# Mutating an antibody Fv against the FAD assembly factor SdhE

Target, SdhE from Kangiella: MTDEQLKKLHWASRRGMLELDVVLIPYLEEEACQFDDAKSAEYATFLEQDDPDLYAWIMGYETPKPEFEGFVIAIKEFINKKIK

Starting Fv, heavy chain (HC) and light chain (LC), each numbered sequentially: VH: QVQLVQSGAEVKKPGASVKVSCKASGYTFLAYELSWVRQAPGQGIEWMGWIIPFFGSANYAQKVQGRVTMTTDRSTSTAYMDLRSLRSDDTAVYYCARLHYVFEVDINGPRNLPVWGQGTTVTVSS VL: DVVMTQSPLSLPVTLGQPASISCRSSQSLLLKYGYDPLNWFQQRPGQSPRRLIYKASNRDSGVPDRFSGSGSGTDFTLKISRVEAEDVGFYYCMQHSPFSVTFGGGTKVEIK

Backbone model:
Amino acid sequence: MTDEQLKKLHWASRRGMLELDVVLIPYLEEEACQFDDAKSAEYATFLEQDDPDLYAWIMGYETPKPEFEGFVIAIKEFINKKIK
Amino acid sequence: QVQLVQSGAEVKKPGASVKVSCKASGYTFLAYELSWVRQAPGQGIEWMGWIIPFFGSANYAQKVQGRVTMTTDRSTSTAYMDLRSLRSDDTAVYYCARLHYVFEVDINGPRNLPVWGQGTTVTVSS
Amino acid sequence: DVVMTQSPLSLPVTLGQPASISCRSSQSLLLKYGYDPLNWFQQRPGQSPRRLIYKASNRDSGVPDRFSGSGSGTDFTLKISRVEAEDVGFYYCMQHSPFSVTFGGGTKVEIK
């Protein structure tokens, strides 16, 4: 992805909600920054979702929309590696 | 073996505070939300709130909002529930409970089996 | 908040006979959360609660197959196909949402 796309994703990853910031910012910095242009655009759409929905999906309280299931699973697996 | 071991019984006067501890072992302490509930004599179970050690953030039930603080100590894998301005109707058995694995990919997996502490009796009397 | 209402509050049963406990939520859990985060717990006298059923109908590991859960949305049922002496105690339904946990009022099961 371009430097400008990455900057937009960084801005979008900062939610002002502690639980989302400590998950989404590291995920971008360590994993999502590697996405190609097509996947980066899909990820940008994922980051446009509302904080309560993102929180409930990532925390396993609600089933994510089908188009975002892959990102939610990947984020959960990323954090599980860090938690050990 | 997964365990939650709570501190011993407490007798308090109205207006005092109580701090109950819950020592976790046998699992990844950061990875689970930890709920606190209570059960007054002869009554059902009332949820008081939870804390998620990974975030250090807590959610409190409306009924106890403002009187309760939930904290953790990661170095000892211990959670604490501090209930202030005690009243006689706070007399109950208090439980910590591990109910949910945060970031669970397989919600039906064995990591989501609940574990309860043994309970801590708090008696508030004049 | 979602309110969970159980009935009956007291359930005297004969050994070997079926038992049924009802739990109703004030809002559809399915519509609110996209699935039914409805659990059933057993609390034997002097013990901590033990989960029997999660997601309305899934039996936990080690739970006898005489326990079953059914229902969706607002109406949920726990059934014991043949009550045994060890089934005496309190039973609670519980919903676990992203921001709260709510228990039903409980049902006392006792042998008559």

All structures and changes in binding described here were computed, and none was confirmed by measurement.

## 1. CDR-L1 and CDR-L3

With LC Tyr33→Phe + LC Tyr35→Asn + LC Phe99→His in place, the binder was predicted to outperform the starting design. LC Tyr33 had only grazed the target, whereas Phe packed against target Trp57, Glu62 and Lys65 and hydrogen-bonded to Glu62 through its backbone. LC Asn35 traded the tyrosine's contacts with target Tyr61 and Glu62 for a hydrogen bond to Thr63, and LC His99 let go of target Tyr55. Nearby, LC Lys32 gained a salt bridge to target Asp53. A better-seated CDR-L1 was the likely benefit, though no mutation was isolated. This variant became the incumbent, the best design so far.

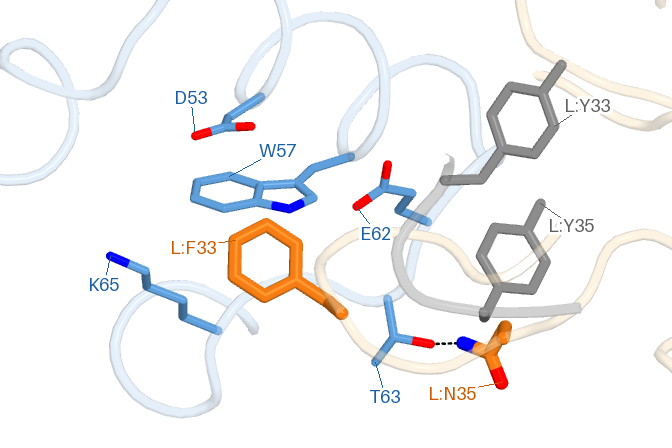
LC Tyr33→Phe and LC Tyr35→Asn near target Asp53, Trp57, Glu62, Thr63 and Lys65, with the old binder laid onto the new pose (old side chains gray, new ones orange, target residues blue). Dashes in these pictures mark polar contacts in a single prediction; a bond that most other predictions lack is treated as absent in the text.

## 2. CDR-H1, CDR-H3 and CDR-L1

The HC Ala31→Arg + HC Glu104→Leu + LC Leu31→Ile variant was compared with the incumbent, and its predicted binding was far worse. HC Ala31 had lain at the fringe of target Ile83, HC Glu104 had brushed target Lys76 and Asn80, and LC Leu31 had rested on target Glu62. The variant could not be placed reliably on the target, leaving the cause unresolved.

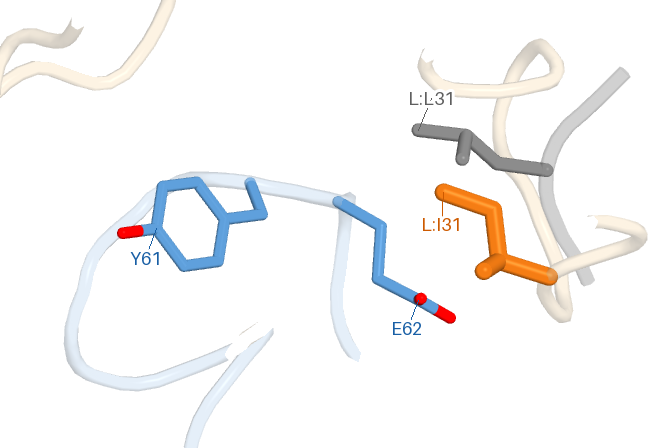
LC Leu31→Ile beside target Tyr61 and Glu62.

## 3. CDR-H2

For HC Phe55→Arg, the forecast was much weaker binding. The ring had packed against Glu19, Val22, Val23 and Met59 on the target's helices, and with arginine no dependable complex emerged. This largely nonpolar patch probably could not accommodate a charged group, even with an acidic residue at its edge.

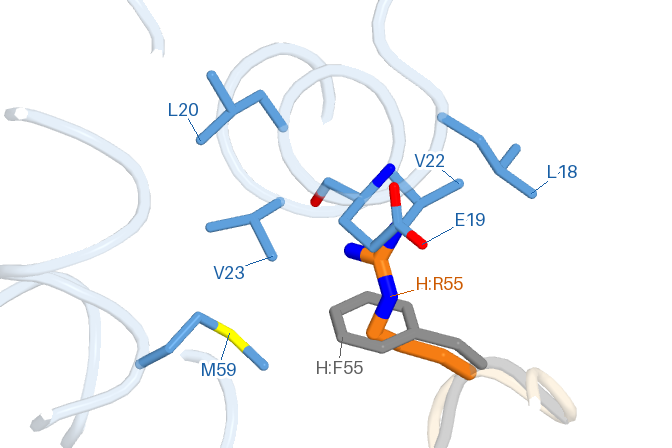
HC Phe55→Arg, laid onto the earlier design's pose, with target Leu18, Glu19, Leu20, Val22, Val23 and Met59.

## 4. CDR-H2, CDR-L1 and CDR-L3

For the HC Phe55→Leu + LC Phe33→Trp + LC Ser97→Ala variant, the modelled interface bound far less well. HC Leu55 kept target Glu19 and Met59 but reached neither valine. LC Trp33 retained only target Lys65, and LC Ala97, like the serine, hardly met target Tyr61. Both phenylalanine replacements were hydrophobic yet covered less of the target, suggesting that shape mattered too.

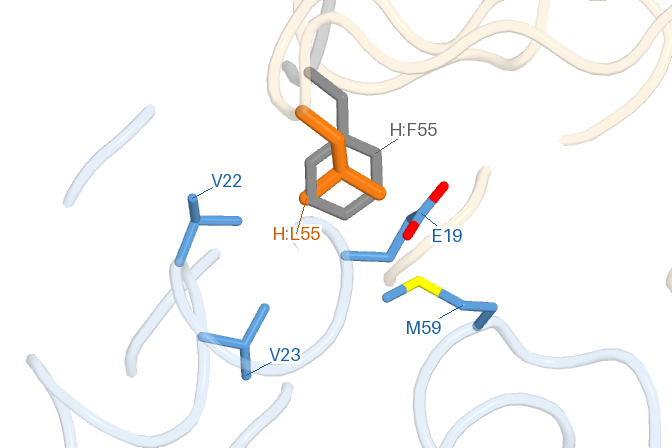
HC Phe55→Leu with target Glu19, Val22, Val23 and Met59.

## 5. CDR-H3 and CDR-L1

Carrying HC His100→Gly + HC Val105→Leu + LC Phe33→Arg, the binder roughly matched the incumbent in prediction. Glycine forfeited the histidine's hydrogen bond to the target Met59 backbone and its packing on Gly60 and Tyr61. HC Leu105 lay on target Lys76 and Glu77, as valine had. LC Arg33 left target Trp57 and Glu62 but kept Lys65, adding packing and a main-chain hydrogen bond at Thr63. Gains may have offset losses, and the incumbent stayed.

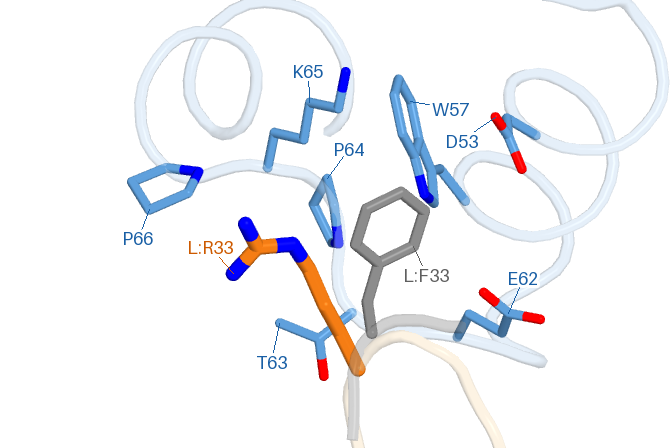
LC Phe33→Arg with target Asp53, Trp57 and Glu62 through Pro66.

## 6. CDR-H3

The HC His100→Lys variant was set against the incumbent, and its computed binding was about equivalent. Lysine, also a hydrogen-bond donor, preserved the bond to the target Met59 backbone and the packing on Tyr61, though not on Gly60. It appeared to do much the same job and was not adopted here.

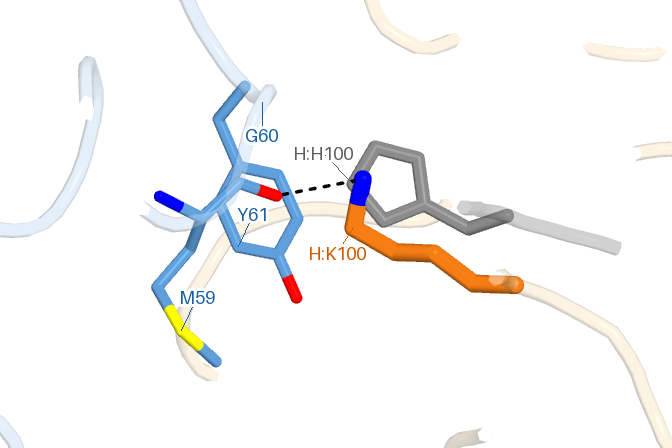
HC His100→Lys with target Met59, Gly60 and Tyr61.

## 7. CDR-H3, CDR-L1 and CDR-L3

HC Arg111→His + LC Asp36→Asn + LC His99→Asn likely left binding unchanged, according to the prediction. Histidine removed a positive charge that had sat near target Lys84, while neither LC position touched the target steadily before or after. CDR-L1 gained contacts with target Tyr61 and Glu62, but neither these nor the relieved repulsion displaced the incumbent.

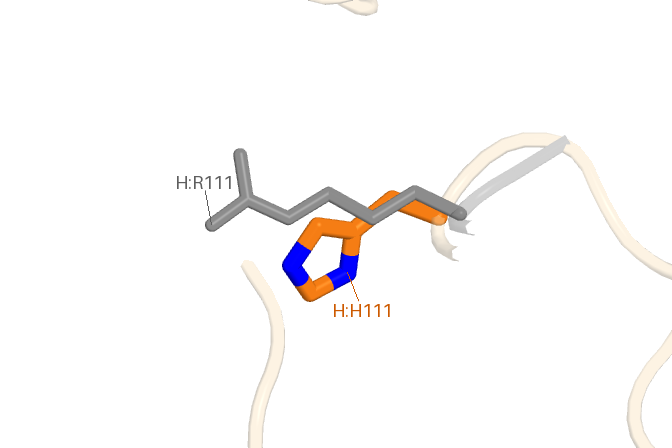
HC Arg111→His, with no target residue close enough to be drawn.

## 8. CDR-H3

With HC Tyr101→Gln, the interface was predicted to bind better. The tyrosine had only skimmed target Met59, and glutamine did little more, skimming Met59 and Lys76. However, the backbone of neighbouring HC Val102 gained a hydrogen bond to target Lys76, and LC Asn35 gained one to the target Tyr61 backbone. Removing a bulky, underused ring may have let the loops settle. This variant became the incumbent.

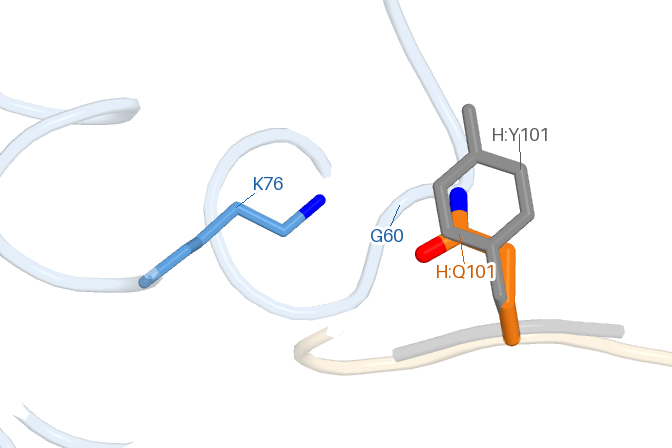
HC Tyr101→Gln with target Gly60 and Lys76.

## 9. CDR-H2, CDR-L1 and CDR-L3

With HC Phe55→Glu + LC Leu31→Pro + LC Pro98→Leu in place, the binder was predicted to fall far short of the incumbent. No trustworthy pose was obtained. The original LC residues had packed on target Glu62 and Tyr61, respectively, and exchanging prolines could have disturbed either loop. HC Glu55 was also suspect, since it would bring an acid to the nonpolar patch beside target Glu19.

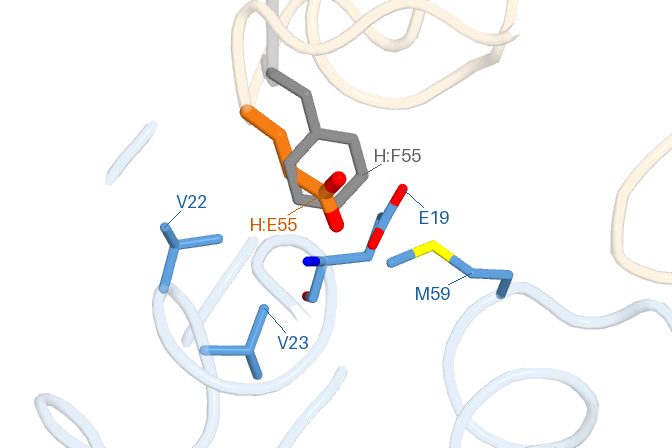
HC Phe55→Glu with target Glu19, Val22, Val23 and Met59.

## 10. CDR-H1, CDR-H2 and CDR-H3

The HC Leu30→Val + HC Phe55→Tyr + HC Phe103→Ile variant was judged a far poorer binder in the computation. It docked differently. HC Val30 lost the leucine's contact with target Ile83, and HC Tyr55 retained only target Val22. HC Phe103 had packed on target Val23 and Ile79, with a backbone hydrogen bond to Asn80, whereas isoleucine lay against Pro52. Altering both rings at once probably unmoored the heavy chain.

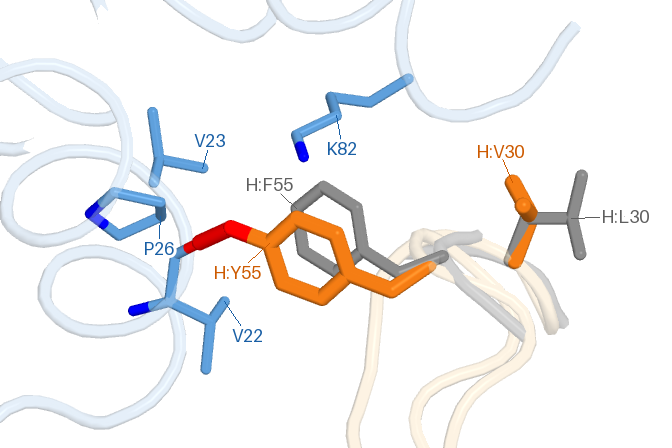
HC Phe55→Tyr and HC Leu30→Val with target Val22, Val23, Pro26 and Lys82, the old binder laid onto the new pose.

## 11. CDR-H1, CDR-H2 and CDR-L1

The outlook for HC Leu30→Phe + HC Ile52→Thr + LC Phe33→Leu was much weaker predicted binding. HC Leu30 had packed on target Ile83, HC Ile52 had just reached target Met59, and LC Phe33 had spanned target Asp53, Trp57, Glu62 and Lys65. The variant's placement was too uncertain to show which change mattered.

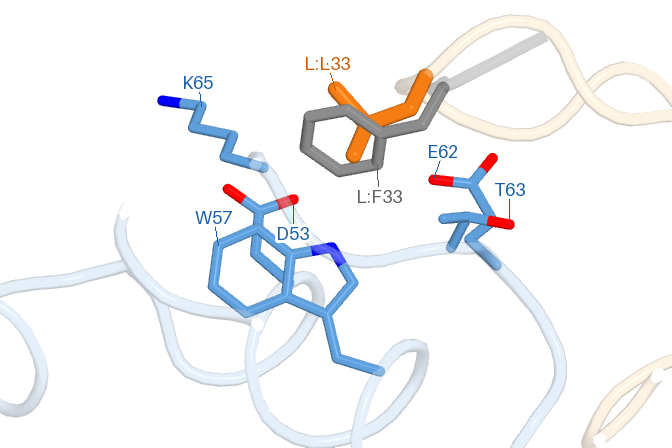
LC Phe33→Leu with target Asp53, Trp57, Glu62, Thr63 and Lys65.

## 12. CDR-H1

For the HC Thr28→Ser variant, the computed interface bound worse. Threonine had packed against target Ile83 and Lys84, but serine made only glancing contact with Ile83. The hydrogen bond from HC Val102 to target Lys76 also disappeared. The threonine methyl group apparently supplied useful packing at the target's C-terminus.

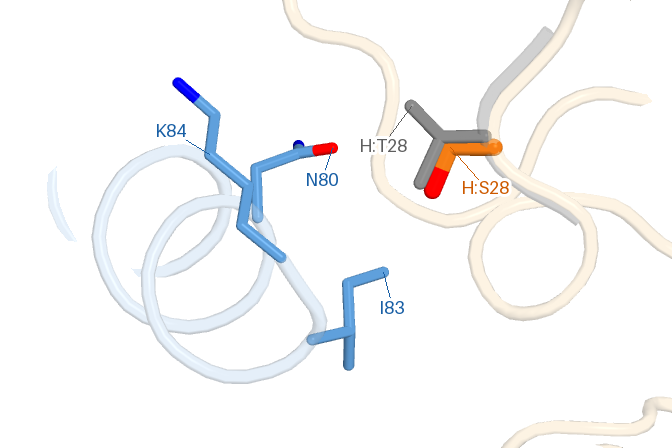
HC Thr28→Ser with target Asn80, Ile83 and Lys84.

## 13. CDR-H3, CDR-L1 and CDR-L3

Bearing HC His100→Arg + LC Asn35→Trp + LC Pro98→Met, the binder underperformed the incumbent by a wide predicted margin. HC Arg100 kept the bond to target Met59 and added one to Tyr61, while LC Met98 extended from target Tyr61 to Tyr55. LC Trp35, however, lost the asparagine's bond to the target Tyr61 backbone and its packing on Glu62, and LC Lys32 lost packing on target Asp53 and its bond to Glu62. Loosening of CDR-L1 plausibly outweighed the additions.

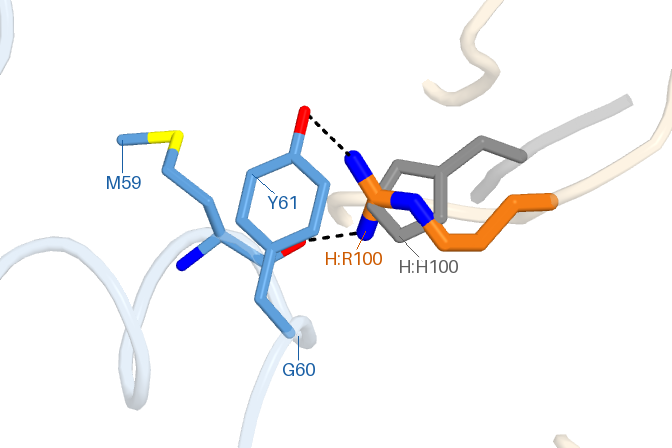
HC His100→Arg with target Met59, Gly60 and Tyr61.

## 14. CDR-H3 and CDR-L1

The HC His100→Lys + LC Phe33→Tyr + LC Asn35→Tyr variant was weighed against the incumbent, and its predicted binding was worse. HC Lys100 again held target Met59 and Tyr61. LC Tyr35 hydrogen-bonded to the backbone of target Gly60 and Tyr61, but LC Tyr33 lost target Asp53 and Glu62. Because the lysine alone had been neutral, the restored tyrosines were the likelier cause, consistent with variant 1.

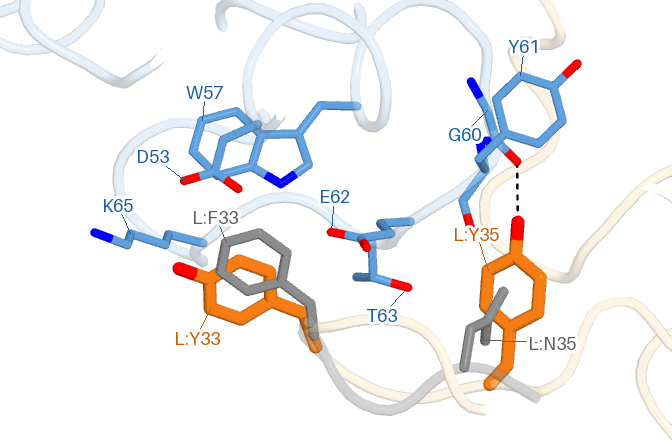
LC Phe33→Tyr and LC Asn35→Tyr with target Asp53, Trp57, Gly60, Tyr61, Glu62, Thr63 and Lys65.

## 15. CDR-L1

For LC Leu31→Gly, the expectation was little change in binding. Leucine had packed on target Glu62, which glycine scarcely touched. That contact with a charged side chain evidently contributed little, and the incumbent was retained.

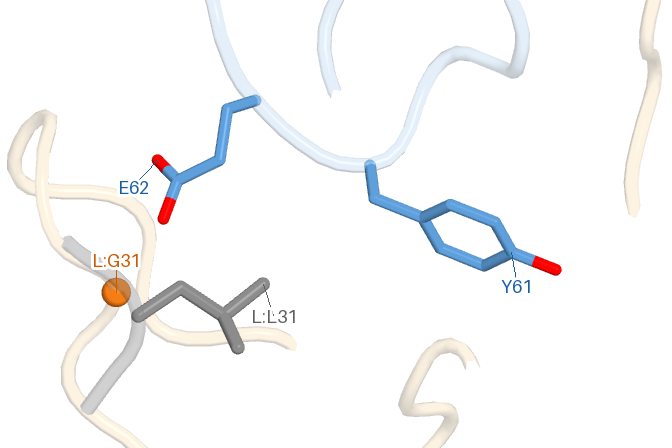
LC Leu31→Gly with target Tyr61 and Glu62.

## 16. CDR-H1, CDR-H3 and CDR-L1

With HC Thr28→Val + HC Glu104→Arg + LC Lys32→Arg, the modelled interface bound far worse. HC Val28 kept target Ile83 but not Lys84. HC Arg104 remained marginal, while neighbouring CDR-H3 residues lost their hold on target Lys76 and Asn80. LC Arg32 gave up the lysine's salt bridge to target Asp53 and backbone bond to Glu62, and lay near the like-charged Lys65. Conserving the charge had not conserved its partner, which may have contributed.

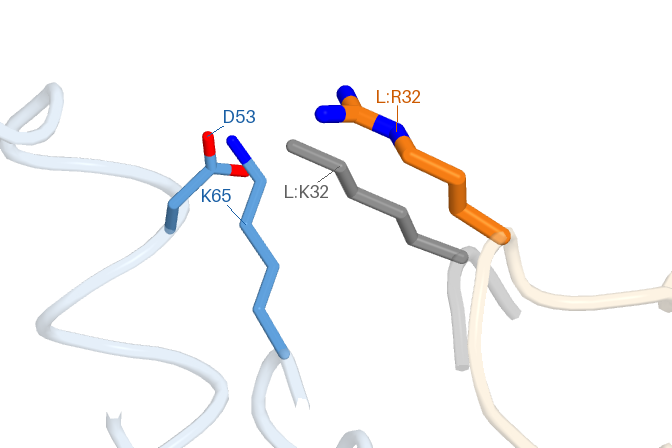
LC Lys32→Arg with target Asp53 and Lys65, the old binder laid onto the new pose.

## 17. CDR-H3

With HC His100→Lys + HC Asn108→Ser + HC Gly109→Ser in place, the binder was predicted to surpass the incumbent. Lysine kept the contacts with target Met59 and Tyr61, and positions 108 and 109 had no steady target contact before or after. HC Phe103 gained packing on target Ile58, Met59 and Ile83, although other contacts lapsed, including that of HC Phe55 with target Val23. Since lysine alone had been neutral in an earlier background, the serines may have helped by reshaping the loop, but they were never tested separately. This variant became the incumbent.

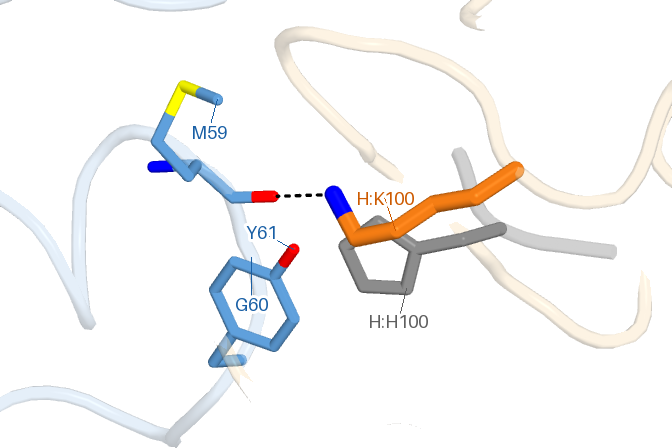
HC His100→Lys with target Met59, Gly60 and Tyr61.

## 18. CDR-H3, CDR-L1 and CDR-L3

The HC Phe103→Thr + LC Phe33→Glu + LC Pro98→Met variant was assessed against the incumbent, and its computed binding was far worse. The pose shifted. HC Thr103 touched target Lys76, Ile79 and Asn80 but abandoned Val23, Ile58, Met59 and Ile83. LC Glu33 left target Trp57 and brought its negative charge close to Glu62. LC Met98 spread onto target Pro52, Tyr55 and Ala56, apparently without compensating for the lost rings.

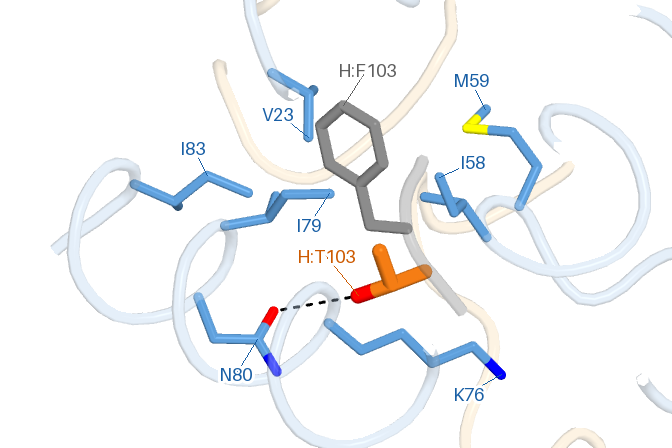
HC Phe103→Thr with target Val23, Ile58, Met59, Lys76, Ile79, Asn80 and Ile83.

## The resulting design

Variant 17 was the best overall, with a confidently modelled interface and predicted binding far better than the starting design's. It carried HC His100→Lys + HC Tyr101→Gln + HC Asn108→Ser + HC Gly109→Ser + LC Tyr33→Phe + LC Tyr35→Asn + LC Phe99→His.

Its sequence: VH: QVQLVQSGAEVKKPGASVKVSCKASGYTFLAYELSWVRQAPGQGIEWMGWIIPFFGSANYAQKVQGRVTMTTDRSTSTAYMDLRSLRSDDTAVYYCARLKQVFEVDISSPRNLPVWGQGTTVTVSS VL: DVVMTQSPLSLPVTLGQPASISCRSSQSLLLKFGNDPLNWFQQRPGQSPRRLIYKASNRDSGVPDRFSGSGSGTDFTLKISRVEAEDVGFYYCMQHSPHSVTFGGGTKVEIK

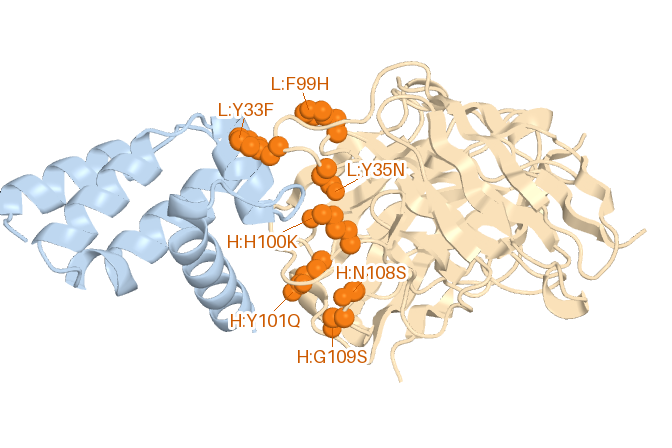
The whole final complex, with the target pale blue, the binder pale orange and side chains that differ from the start as orange spheres.

## What SdhE asks of a binder

The predictions favored phenylalanines on the target's nonpolar helical surface: HC Phe55 against Glu19, Val22 and Met59, and HC Phe103 against Val23, Ile58, Met59, Ile79 and Ile83. HC Phe54, never varied, also covered Ile79 and Ile83. Every variant replacing HC Phe55 or HC Phe103 fared far worse, although only HC Phe55→Arg was tested alone.

Along the target loop from Gly60 to Lys65, they favored close packing and hydrogen bonds involving the main chain. LC Phe33 lay across target Trp57, Glu62 and Lys65, compact LC Asn35 bonded to the target Tyr61 backbone, and LC Lys32 paired with target Asp53. LC Pro98 and HC Lys100 packed on target Tyr61, with histidine serving comparably at HC 100. Glutamine was preferred to tyrosine at HC 101 and threonine to serine at HC 28, whereas LC Leu31 was dispensable.

The changes to avoid, on these predictions, were charged or smaller residues in place of the HC Phe55 and HC Phe103 rings and, less certainly, bulky aromatics at LC 35 and like charges beside target Glu62 or Lys65.